# Mutating a nanobody against a Kurthia zopfii phosphoribohydrolase

Target, cytokinin riboside 5'-monophosphate phosphoribohydrolase from Kurthia zopfii: MKFLEACILKSIAVFCGSRFGVNPLFKVKAVELGKKLAENNITLIYGGANVGIMGLIADTVLAEGGKVIGVMPKSLEEREITHENLSELYIVDTMHERKQKMMDLSDGFIVYPGGIGTMEEYFEVFTWNMIGIIDKPCVLLNIEDYYTNLGKFLEQMCEEGFLNEAAFDKSILTDSIDEAIKIVTK

Starting nanobody (VHH): DVQLVESGGGSVQAGGSLRLSCAASGKTSRIRTMGWFRQAPGKEREGVAAGTWIFGRTYYADSVKGRFTVSLDNAENTVYLQMNSLKPEDTALYYCAARETLKKGPLAPENYDYWGQGTQVTVSS

The site was a largely helical patch of the target, where acidic residues (E155, E159, E165, D169) lay alongside hydrophobic ones (C158, F168, L173). The nanobody reached it with R32 in CDR1, with T52, F55, R57 and Y59 in CDR2, and with T101, L102 and K104 in CDR3. Numbering is sequential along each chain, and every residue named here with a number above 125 belongs to the target.

All structures and binding outcomes here were computed, and none was measured. Each variant was made from the working design, meaning the best one up to that point.

1. I54K and F55Y: predicted binding improved greatly over the starting design. In CDR2, I54 had only grazed target E155, whereas K54 lay against F168 and hydrogen-bonded to the backbone of S171. Y55 kept the phenylalanine's packing on G151, K152, E155, F168 and L173, gave up T148, and added hydrogen bonds to S171 and its backbone. Polar anchors beside a well-packed ring plausibly helped, though neither mutation was tested alone. Both entered the working design.

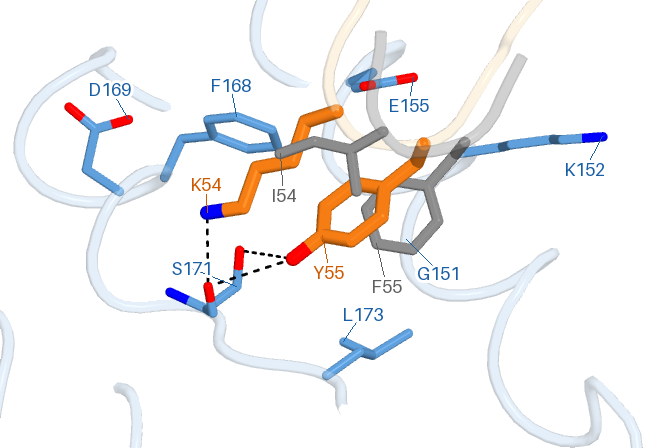
I54K and F55Y near target E155, F168 and S171, with old side chains in gray, new ones in orange and target residues in blue. Throughout, dashed lines are the polar contacts of just the one model drawn; the description keeps to bonds found in a majority of the models.

2. The R32I mutation severely compromised predicted affinity for the target. This CDR1 arginine had rested against target E165 and formed a salt bridge with D169. With isoleucine, the nanobody could not be placed reliably, so there were no new contacts to read. A short, nonpolar side chain probably had little to offer these acidic neighbours.

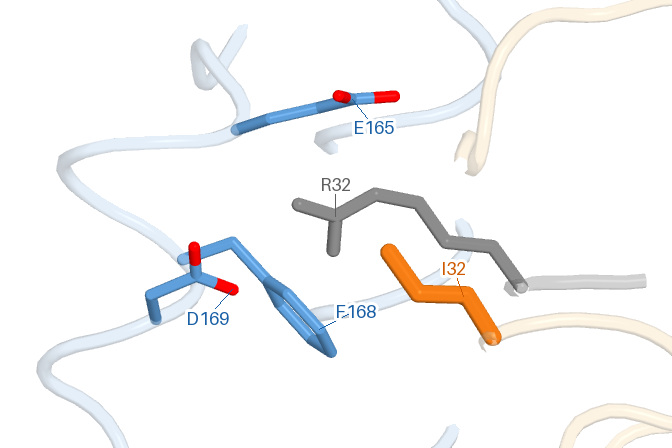
R32I beside target E165, F168 and D169.

3. Scoring of R57T placed its predicted binding above the working design. In CDR2, R57 had stretched along target K152 and Q156 to a salt bridge with E159. Threonine instead hydrogen-bonded to E155, while binder K104 gained a salt bridge with E160. A compact hydroxyl may have suited this spot beside the positively charged K152, at least in this background. T57 was carried forward.

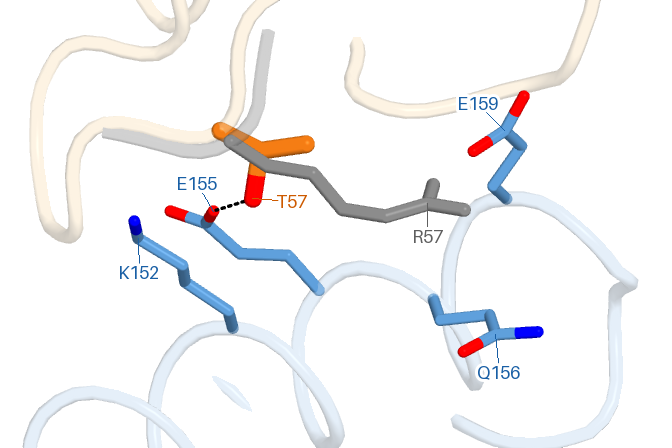
R57T among target K152, E155, Q156 and E159.

4. R32Y: modelled binding held about steady. Arginine's salt bridges with target E165 and D169 gave way to a ring that lay against E165, F168 and D169 and hydrogen-bonded to D169. Binder Y55 lost its bond to the S171 backbone. Broader packing and a polar tip, which isoleucine lacks, seemed to make up for the missing charge. The working design kept R32.

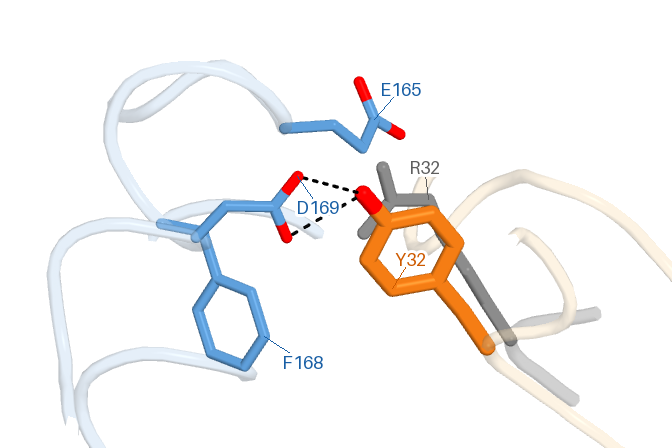
R32Y beside target E165, F168 and D169.

5. The K104V and P106L mutations sharply reduced predicted affinity. In CDR3, K104 had leaned on target E159 and paired with E160, while P106 only brushed E159. The variant yielded no trustworthy binding geometry. A branched valine or the loss of proline's rigidity could have reshaped the loop, but their effects could not be separated.

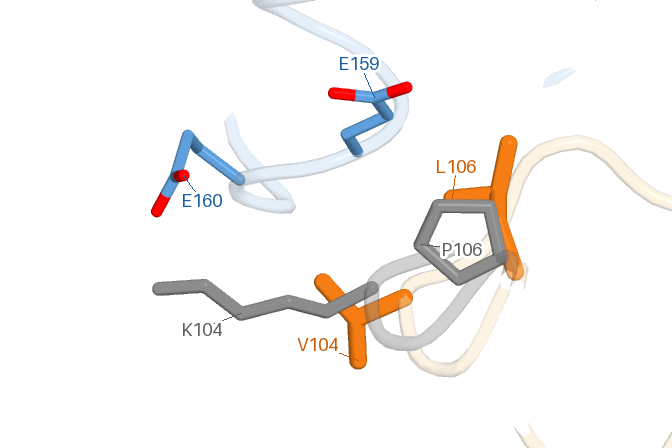
K104V and P106L near target E159 and E160.

6. G56L scored below the working design in predicted binding. Both glycine and leucine made only glancing contact with target K152 and E155, so the contacts did not explain the drop. One possibility is that CDR2 relied on a backbone conformation that comes more easily to glycine.

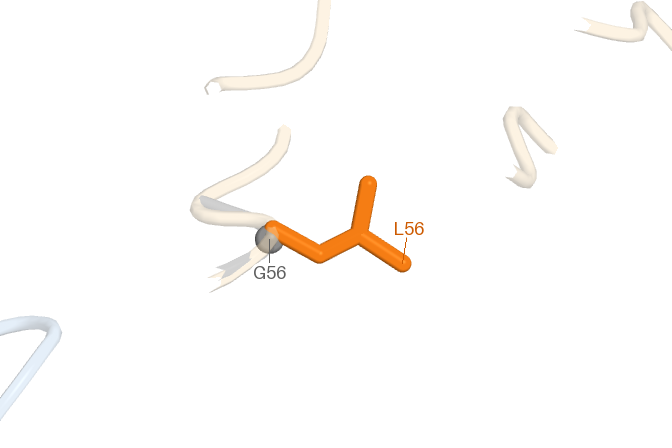
G56L, with no target residue close enough to be drawn.

7. Y59K: computed binding improved over the working design. The CDR2 tyrosine had packed against target E159 and hydrogen-bonded to it, and lysine replaced those contacts with a salt bridge. Elsewhere, the salt bridges from binder R32 to E165 and from K104 to E160 disappeared. E159 had lost a charged partner with R57T, and supplying another plausibly outweighed those losses. K59 joined the working design.

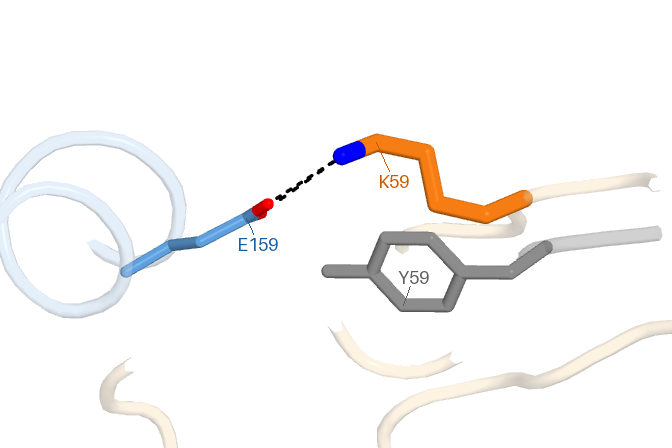
Y59K next to target E159.

8. The Y55F and K103P mutations greatly weakened predicted affinity. F55 preserved the ring's packing but, lacking a hydroxyl, lost the hydrogen bonds to target S171, although binder K54 gained one there. K103 had skimmed C158, E159, G161 and E165, whereas proline made no lasting contact. Neighbouring CDR3 hydrogen bonds, from T101 to E165 and from the K104 backbone to E159, also vanished. The missing hydroxyl, a proline-distorted loop or both could have been responsible.

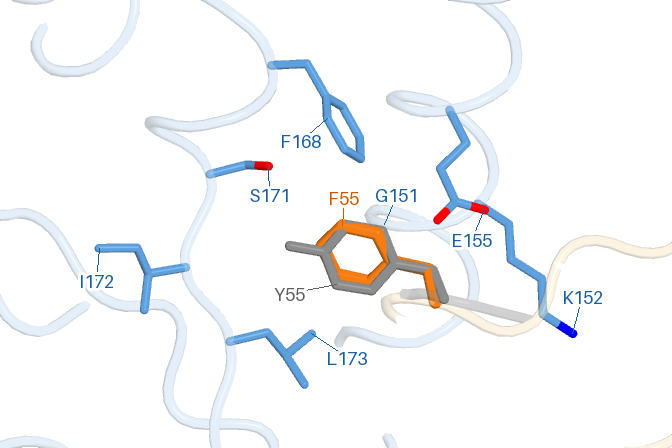
Y55F among target E155, F168, S171 and L173.

9. Scoring of Y55G put its expected binding far below the working design. Tyrosine had spanned target G151, K152, E155, F168 and L173 while bonding to S171. With glycine, no dependable model of the complex emerged. Removing the ring probably emptied the centre of the interface and may also have loosened CDR2.

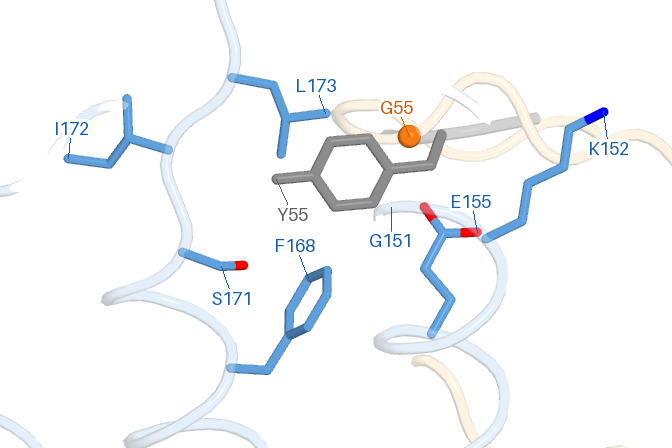
Y55G among target G151, K152, E155, F168 and L173.

10. K54Y and L102R: predicted binding deteriorated steeply. Both original side chains had touched target F168, with K54 also bonding to the S171 backbone and L102, in CDR3, resting on C158. The variant's placement was too uncertain to assign contacts. Arginine may have put a charge into a hydrophobic spot, or tyrosine may have fitted poorly at 54, but neither was tested alone.

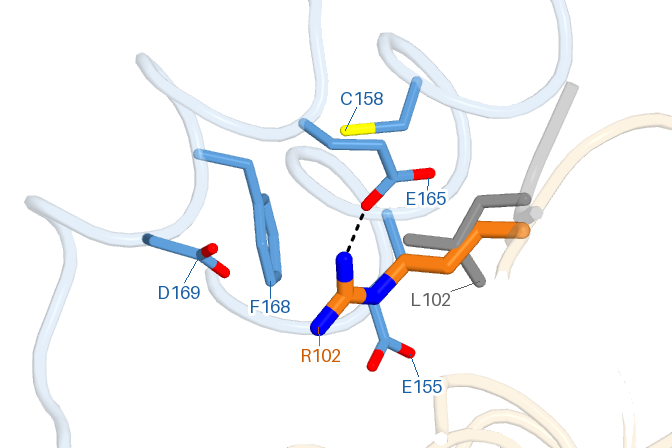
L102R near target C158, E165 and F168.

11. The T57I mutation heavily compromised modelled affinity. Threonine's hydrogen bond to target E155 was replaced by isoleucine packing against K152 and E155. Nearby, binder Y55 lost its bond to the S171 backbone as K54 gained one to S171. Both threonine and isoleucine are branched, so the likely problem was exchanging a hydroxyl for nonpolar bulk beside charged residues.

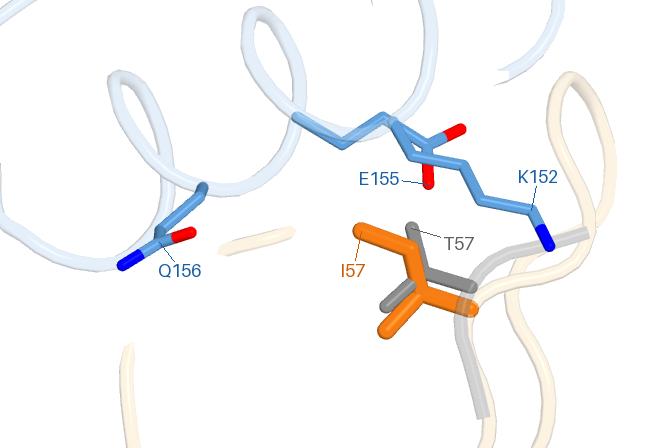
T57I beside target K152, E155 and Q156.

12. T57R with T101S scored about level with the working design in predicted binding. R57 traded the hydrogen bond to target E155 for packing along K152, E155 and Q156 and a salt bridge with E159. In CDR3, S101 kept threonine's hydrogen bond to E165. Since arginine had trailed threonine in variant 3, either S101 or the changed background with K59 may have closed the gap. The working design retained both threonines.

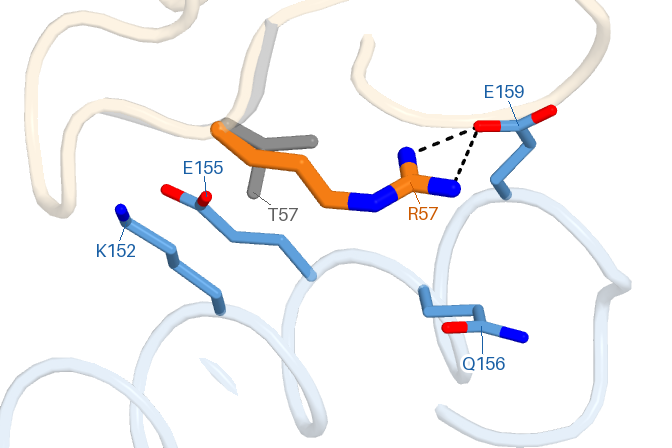
T57R among target K152, E155, Q156 and E159.

13. K104G: predicted binding improved over the working design. By this stage, K104 held target E159 through a hydrogen bond between the two backbones, which needs no side chain. Glycine kept that bond, and binder K103 settled against G161. Glycine's flexibility may have let CDR3 sit more comfortably, a freedom that the valine in variant 5 would not have offered. G104 was carried forward.

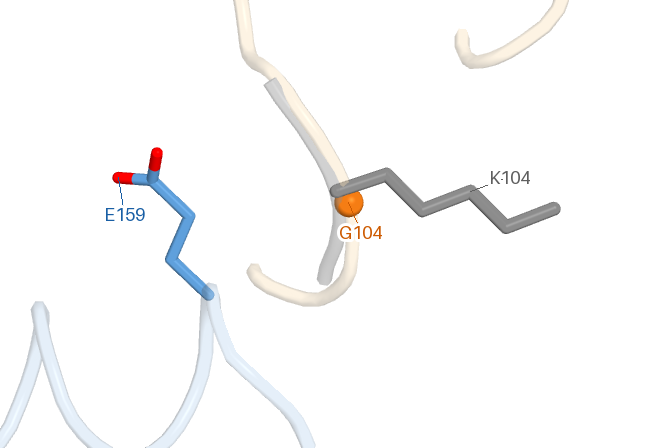
K104G next to target E159.

14. The R32Y and K54N mutations cut expected affinity sharply. Y32 again replaced the salt bridge to target D169 with a hydrogen bond and wider packing. N54 still touched F168 but lost lysine's bond to the S171 backbone, while binder L102 gained contacts with E155 and E159. R32Y alone had been roughly neutral, which cast suspicion on the shorter asparagine. That test used an earlier working design, however, so a combined effect remained possible.

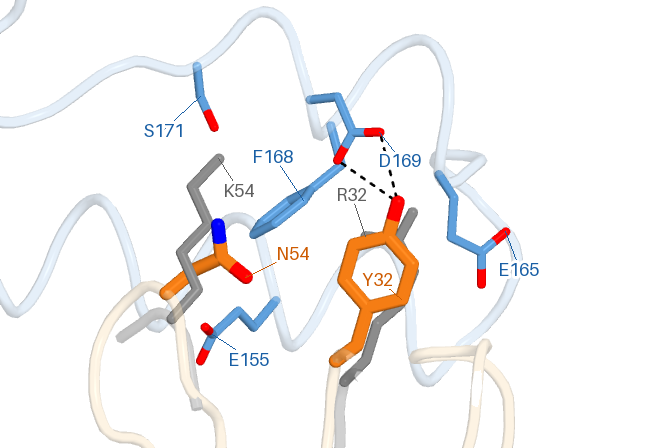
R32Y and K54N near target E165, F168, D169 and S171.

15. Scoring of K59Y placed its computed binding below the working design. Restoring tyrosine turned the salt bridge with target E159 back into a hydrogen bond. This mirrored variant 7 and supported the inference that E159 was better served by a positive charge here than by a neutral hydroxyl.

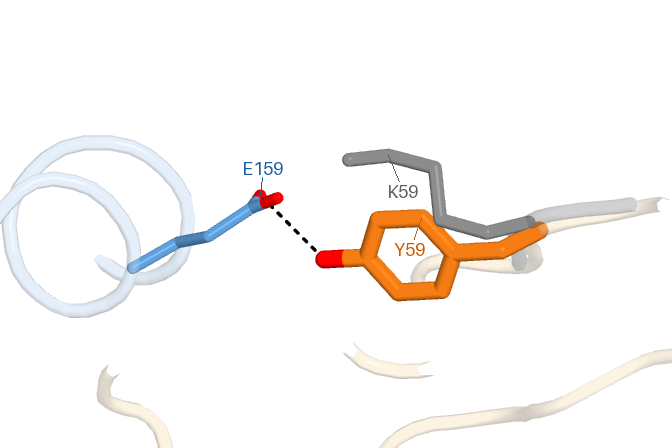
K59Y next to target E159.

16. Y55D: predicted binding fell far short of the working design. Aspartate removed the ring that had lain against target F168 and L173, along with the hydroxyl that reached S171, and no reliable bound arrangement was found. Besides losing that packing, it would probably have brought a negative charge close to E155.

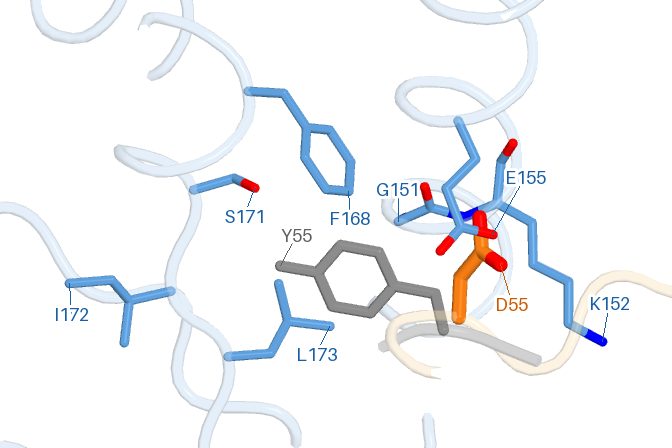
Y55D laid onto the earlier design's pose, among target E155, F168, S171 and L173.

The best design overall was variant 13, which carried I54K, F55Y, R57T, Y59K and K104G. Its predicted binding was far better than that of the starting nanobody, and its interface was modelled with confidence.

Final nanobody: DVQLVESGGGSVQAGGSLRLSCAASGKTSRIRTMGWFRQAPGKEREGVAAGTWKYGTTKYADSVKGRFTVSLDNAENTVYLQMNSLKPEDTALYYCAARETLKGGPLAPENYDYWGQGTQVTVSS

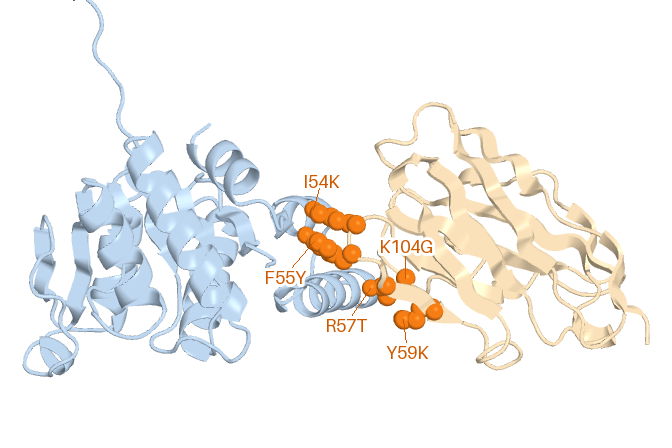
The whole final complex, with the target in pale blue, the binder in pale orange and the side chains that differ from the start as orange spheres.

The predictions favored an interface built around CDR2. At its centre was a tyrosine at binder position 55, whose ring covered target F168 and L173 while its hydroxyl reached S171. Beside it, they favored a lysine at 54, long enough to lie on F168 and bond to the S171 backbone. Every variant that replaced Y55 or K54 was predicted to bind far worse, although the changes at 54 and the return to F55 always came with a second mutation.

Around that centre, the models preferred polar or positive partners for the target's acids. Lysine at binder position 59 paired with E159, threonines at 52 and 57 bonded to E155, and a hydroxyl at 101 met E165. Arginine at 32 paired with D169, with tyrosine a comparable alternative when introduced alone. In CDR3, the favored design kept L102 against C158 and F168 and used a glycine at 104, where the backbone made the contact.

The predictions argued against isoleucine at 32 or 57, leucine in place of G56, and glycine or aspartate at 55. They also disfavored K103P, L102R and K104V with P106L, though only as parts of double mutants. Even on this acidic site, positive charge was not favored everywhere: predicted binding improved when it was added at 59, and also when it was removed at 104.